# Recognition of a Kribbella DUF2188 protein by a helical minibinder

The target was a DUF2188 domain-containing protein from Kribbella, possibly a single domain of it.

Target sequence: MDDVETYYDDGEWKCRWVNGREPFASGTDMSRLIAQGATVAHWYAVDHIIRDADGAIIERNSYRNAGDCSEPLLDSHRKSATPRRASA

The site combined a helix, neighbouring strands and loops, and the target's amino terminus. Against it lay a 72-residue minibinder.

Starting sequence: MLEELKKIIDEVKEALKKASPPYAIDLEALLALLEYLKRRLENGEDSEEIRRQIEFAYNKAVKLIDEVARAQ

This is the structural model for those sequences.
């Protein structure tokens, strides 16, 4: 299963499967396309590669061990962990 | 399979009109993915991998549509 990539191309932010020939999502809002790519990557338990406008990889998040997370990625990326320490 | 994709895409679009911001992000990702998979099928790409992706995305769509309806 290919990883998902969020990248900038032709004046837009896009998501694609790394070996895909065409993007499955595009738009003008970087944060929104990063969120969409992360959601898809989480669903399929693959890595999410994020590139900046110059094409450099600035982040790689792995969901390959996300098998115990059965919920959508609505809050898990923002609120899934305690804000300080796991015991607090 | 293609007819089921067309139907679920329409349902996702309707749910997206009603969705609050947390659900809207997931529904947008789902709509984009479903339309991508629909295009792959229309181009004759009916592989085992594509079928697996469709089944998974379809089940996610059904769940999210139900969650959006219940949040009304």
């Amino acid at each position: 299963m290919d990883d998902v990539e969020t990248y900038y191309d032709d004046g837009e932010w896009k998501c694609r499967w790394v070996n895909g020939r065409e993007p499955f999502a595009s738009g003008t809002d970087m944060s929104r396309l990063i969120a969409q790519g992360a959601t898809v990557a989480h669903w399929y338990a693959v890595d999410h590669i994020i590139r900046d406008a110059d094409g450099a990889i600035i982040e790689r998040n792995s969901y390959r061990n996300a098998g115990d997370c059965s919920e959508p990625l609505l809050d898990s990326h923002r609120k899934s962990a305690t804000p300080r320490r796991a015991s607090a | 399979m293609l007819e089921e994709l067309k139907k679920i895409i329409d349902e996702v679009k309707e749910a997206l009109k009603k969705a609050s911001p947390p659900y809207a992000i997931d529904l947008e990702a789902l709509l984009a993915l479903l339309e991508y998979l629909k295009r792959r099928l229309e181009n004759g790409e009916d592989s085992e991998e594509i079928r697996r992706q469709i089944e998974f995305a379809y089940n996610k769509a059904v769940k999210l549509i139900d969650e959006v309806a219940r949040a009304q």

The target helix presented R32, A35, Q36, T39, V40, W43 and Y44, with the target's W17, F24 and A25 nearby on strands. The binder met this surface through helices 2 and 3. All structures and binding outcomes described here were computed, not measured. In each round, a script made replacements in the incumbent, the best design up to that point.

## The aromatic patch

Round 1 made the replacement L30M in binder helix 2, and the variant ranked higher than the start. Both leucine and methionine rested against target W43, so the contacts did not explain the gain, though flexible methionine may have fitted the ring better. M30 was carried forward.

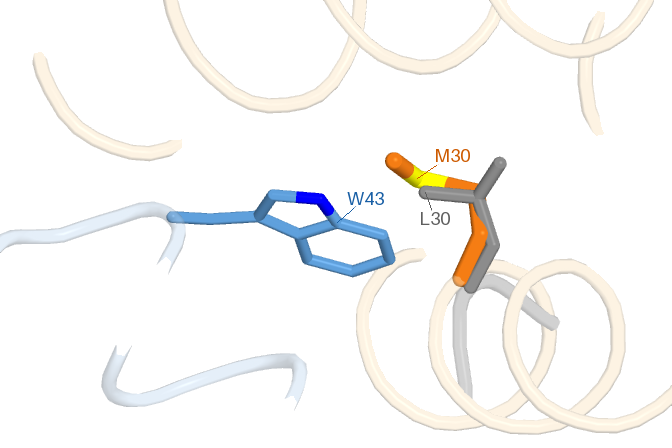
L30M beside target W43, with the old side chain gray, the new one orange and the target blue. In every panel, a dashed line is a polar contact in that particular model; only those that persist from model to model count as bonds in the text.

Round 2 combined Y36S, F56I and K60E, which outperformed the incumbent in silico. Serine kept tyrosine's contact with target F24 but gave up target W17 and E22. Isoleucine retained target Y44 without phenylalanine's reach to target W43, which glutamate touched as lysine had. The pose shifted, and binder R52 met target M1. Smaller side chains may have let the helices settle differently. All three replacements were kept, their contributions unresolved.

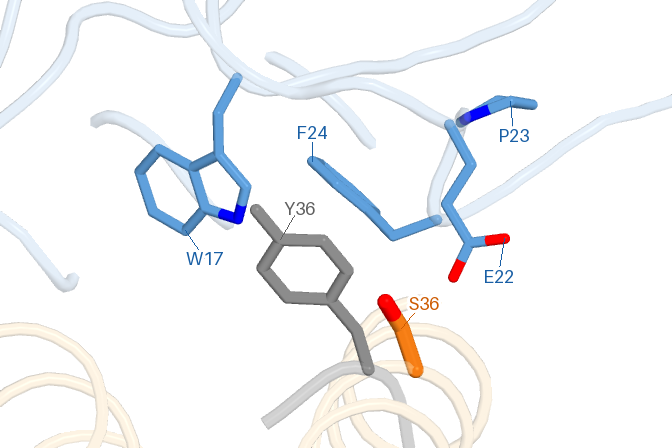
Y36S with target W17, E22, P23 and F24.

## Along the target helix to the amino terminus

With D26L and I56S, round 3 ranked far lower. Leucine exchanged a hydrogen bond to target T39 for packing against target T39 and L73, while serine stayed on target Y44. The binder shifted, separating its I25 from target A35, its E28 from target Q36 and its R52 from target M1. Serine plausibly covered the tyrosine ring poorly, but neither replacement was tested alone.

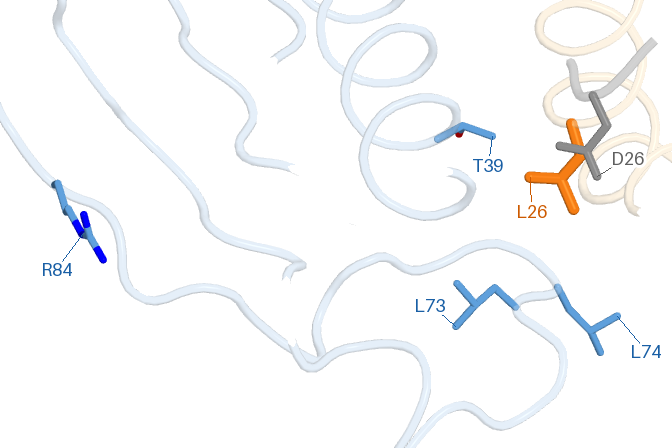
D26L with target T39, L73, L74 and R84.

Round 4 introduced Y23W, I25S and D26K and underperformed badly in silico. The binder could no longer be placed reliably. Previously, its I25 had touched target A35 and its D26 had hydrogen-bonded to target T39, while its Y23 had no regular partner. Losing the nonpolar isoleucine was one possible cause.

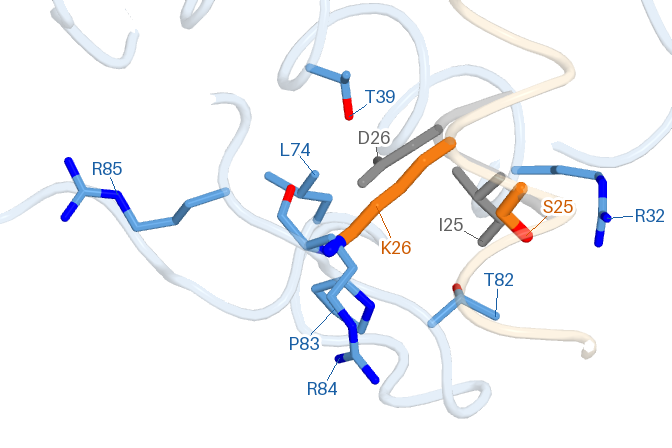
I25S and D26K laid onto the incumbent's pose, near target R32, T39 and L74.

In round 5, D26K, Q53R and D66R ranked higher and were all adopted. Arginine preserved glutamine's packing against target M1, W17 and Y44 and its backbone hydrogen bond to that tyrosine, adding a salt bridge to target D2. Binder K26 lay against target T39 without the former hydrogen bond, position 66 remained off the interface, and binder R39 lost its salt bridge to target E22. The new charge pair was a likely, though unisolated, benefit. D26K was evidently tolerable in this combination.

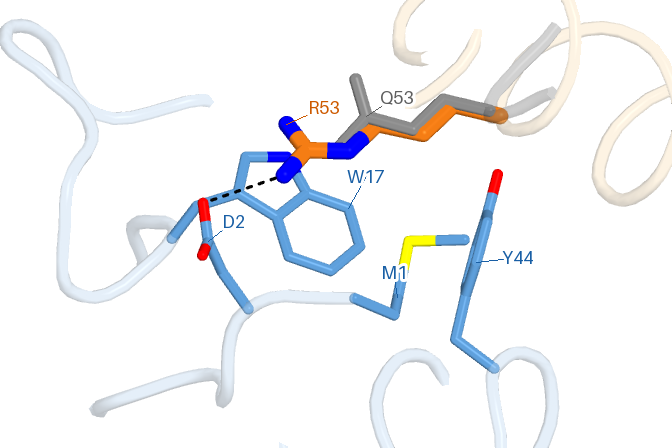
Q53R with target M1, D2, W17 and Y44.

## The centre of the interface and its flanks

A29W, I56L and A57V ranked far lower in round 6, yielding no dependable pose. In the incumbent, A29 nestled against target Q36, T39 and W43, while I56 contacted target Y44 and A57 grazed it. Alanine lets helices approach closely, so tryptophan probably demanded too much room.

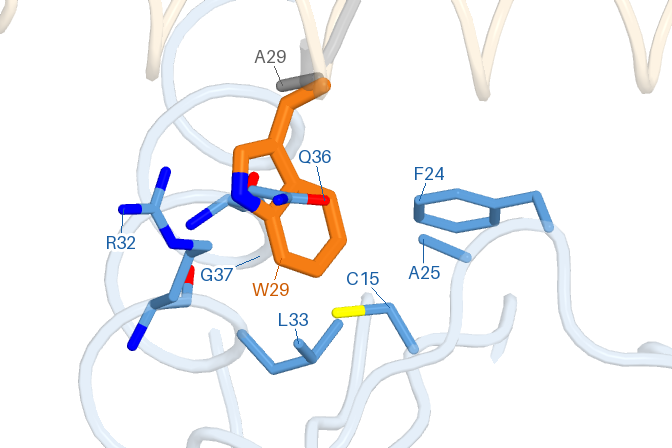
A29W laid onto the incumbent's pose, near target F24, R32 and Q36.

Round 7 tried A29F, R52E and R53F, and greatly underperformed in silico. No trustworthy complex emerged. Phenylalanine may have crowded binder position 29, and at 53 it could not form the salt bridge with target D2. Glutamate also brought negative charge to that neighbourhood, where binder R52 had touched target M1.

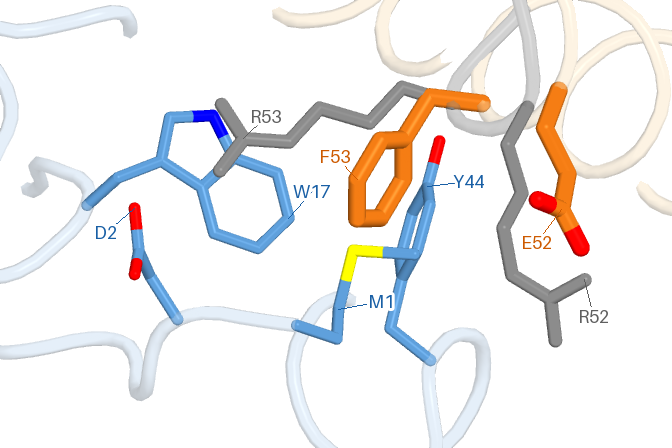
R53F and R52E laid onto the incumbent's pose, with target M1, D2, W17 and Y44.

The round 8 variant, carrying I8L, M30L and R53M, ranked lower. M53 kept arginine's packing and backbone hydrogen bond but lost the salt bridge to target D2. Binder L30 still touched target W43, which binder A29 no longer reached, and position 8 stayed clear of the target. Binder R39 regained target E22. The result was consistent with a preference for R53, M30 or both.

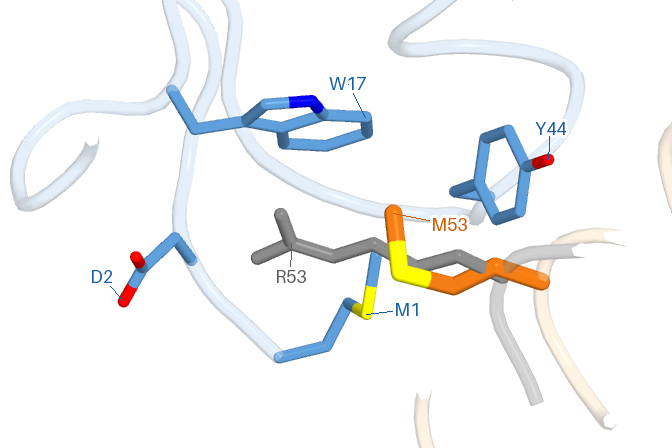
R53M with target M1, D2, W17 and Y44.

Round 9 brought I25K, A29F and L33I, and ranked far below the incumbent. Its placement was uncertain. Binder I25 had rested on target A35, and binder L33 on target W43 and Y44. A ring at position 29 was again suspect, although charge at 25 or altered branching at 33 could also have spoiled the fit.

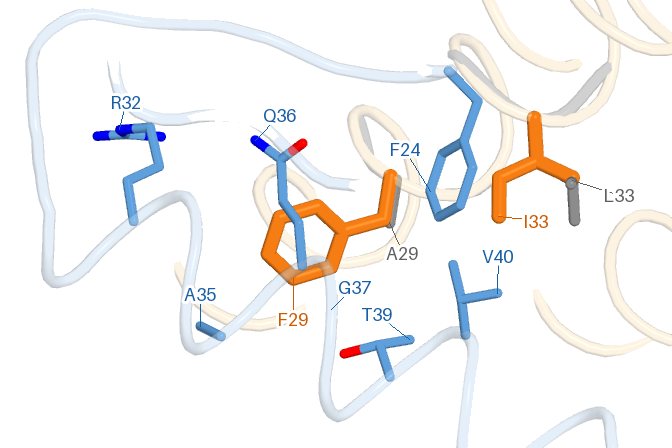
A29F and L33I laid onto the incumbent's pose, near target Q36, T39 and V40.

In round 10, S36L, R39M and A57G underperformed by a wide margin in silico. Leucine reached target E22 as well as F24, methionine brushed target E22 where arginine had been disengaged, and glycine turned a glancing contact with target Y44 into a backbone hydrogen bond. Other contacts formed too, but binder I25, E28 and A29 lost target A35, Q36 and T39, respectively. The additions apparently failed to offset poorer seating on the target helix.

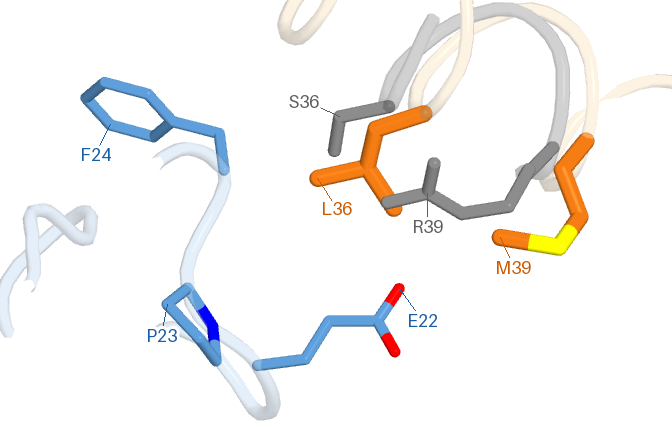
S36L and R39M with target E22, P23 and F24.

## The rim and the supporting helices

Round 11 paired P22Q with R70A and outperformed the incumbent in silico. Neither position contacted the target consistently, before or after. Binder I25 nevertheless extended its packing to target R32 and Q36, while binder K26 left target T39. Removing proline may have relaxed the beginning of helix 2, but the contacts could not assign the credit. Both replacements were retained.

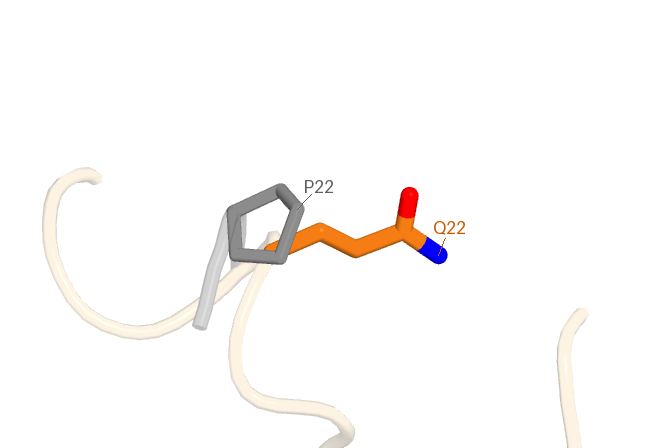
P22Q, with no target residue close enough to draw.

K13E, L16K and K18I, all in binder helix 1, ranked far lower in round 12. None of these positions engaged the target in either design, yet the binder took a different pose. This suggested an indirect effect through the helical bundle.

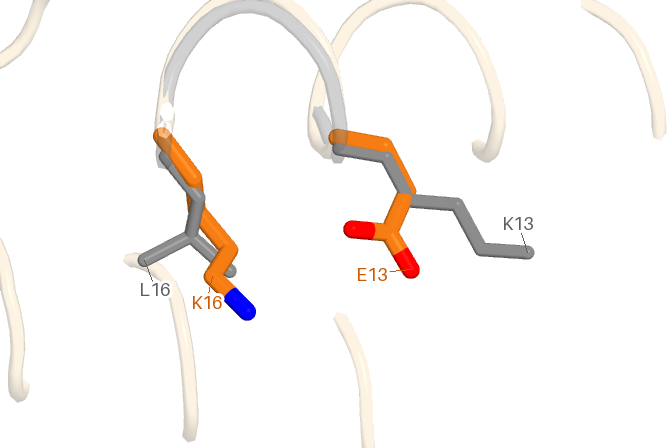
K13E and L16K, with the old binder laid onto the new pose and no target residue nearby.

Round 13 tested A32G and L37R, which underperformed severely in silico. Glycine lost alanine's contact with target A25. Arginine, replacing a leucine that skimmed target Y44, formed a salt bridge to target D2 in a different pose. Glycine may also have weakened helix 2. Pairing with target D2 was therefore no guarantee of improvement.

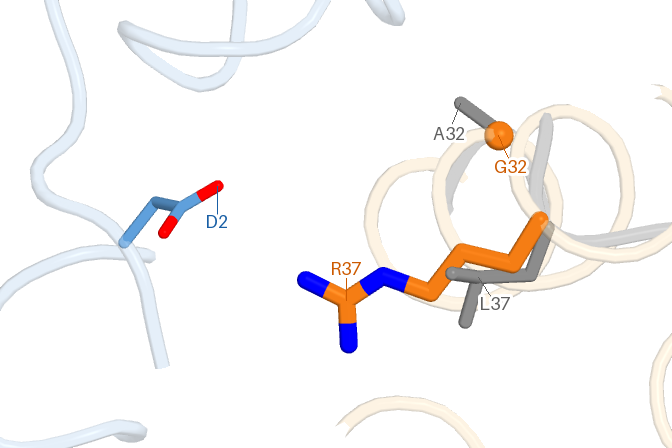
L37R and A32G with target D2, the old binder laid onto the new pose.

Round 14, comprising E49L, R53Y and L64E, ranked far lower. Leucine removed a negative charge near target D2 and just reached target M1. Tyrosine maintained arginine's packing but traded the salt bridge for a hydrogen bond to the backbone of target D2. Target W43 lost both binder A29 and a faint contact from position 64, although binder K26 and L33 gained target T39 and W17, respectively. The losses plausibly outweighed any relief of repulsion.

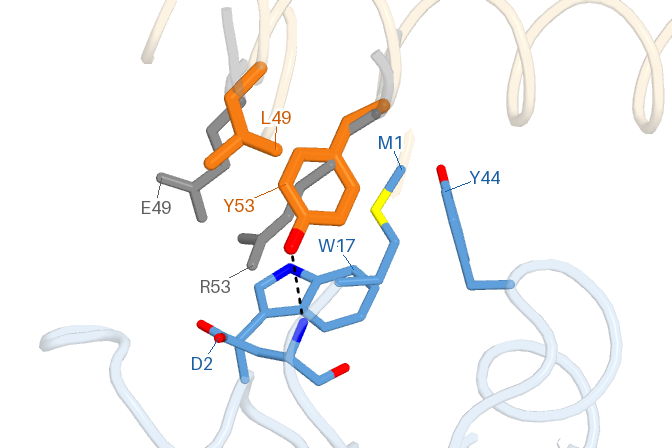
R53Y and E49L with target M1, D2, W17 and Y44.

In round 15, L16K alone ranked far lower. The pose changed although neither side chain had a stable target partner. This replacement was thus sufficient for a setback like that of round 12, perhaps because leucine helped hold the binder's helices together in a way that charged lysine could not.

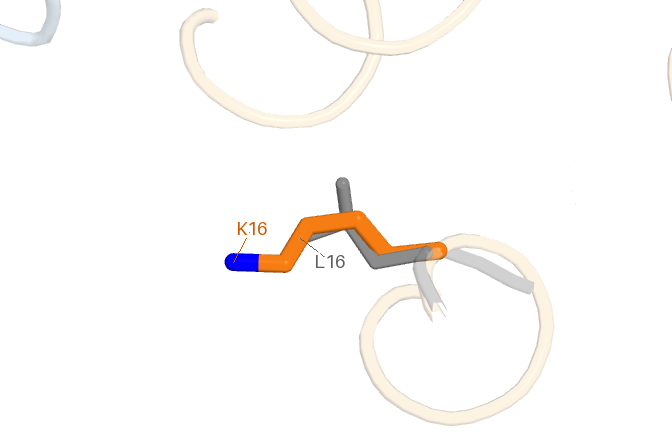
L16K, with the old binder laid onto the new pose and no target residue nearby.

Round 16 made the replacements A29Y, M30V and R52M and heavily underperformed in silico. No reliable arrangement was found for the variant, whereas these positions had contacted the target helix and target M1. Every aromatic tried at binder position 29 shared this fate, suggesting crowding, though each came with other replacements.

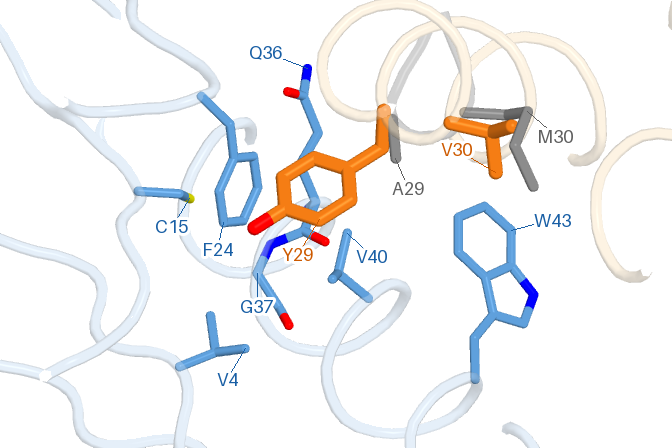
A29Y and M30V laid onto the incumbent's pose, near target Q36, V40 and W43.

## The interface as a whole

The best design was that of round 11, which ranked far higher than the start and had a confidently predicted interface. It carried P22Q, D26K, L30M, Y36S, Q53R, F56I, K60E, D66R and R70A.

Final sequence: MLEELKKIIDEVKEALKKASPQYAIKLEAMLALLESLKRRLENGEDSEEIRRRIEIAYNEAVKLIREVAAAQ

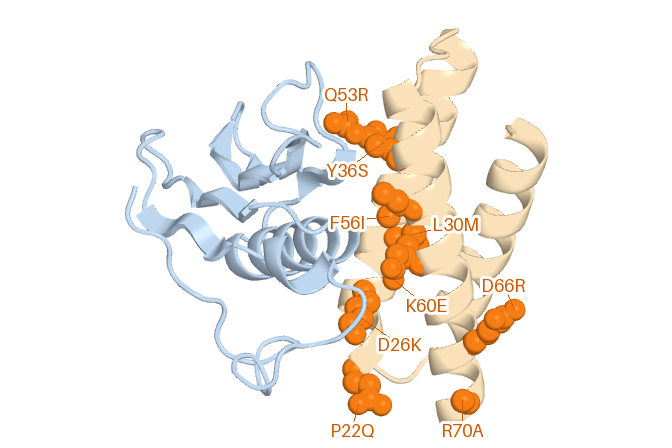
The final complex, with the target pale blue, the binder pale orange and side chains that differ from the start as orange spheres.

The predictions favored a binder seated closely on the target helix, with small A29 at the centre, nonpolar I25 beside it and acidic E28 paired with target R32. Medium-sized hydrophobic side chains at binder positions 30, 33 and 56 covered target W43 and Y44, with methionine preferred to leucine at 30. At 53 they favored a long, positive arginine, able to lie against target M1, W17 and Y44 while reaching target D2. The binder's small A32 and S36 sufficed opposite target A25 and F24.

The changes to avoid, judged mostly from combined replacements, were aromatic bulk at binder position 29, polar residues at 25 or 56, loss of charge at 53, and glycine at 32 or 57. Even away from the interface, the predictions strongly favored keeping hydrophobic leucine over lysine at binder position 16.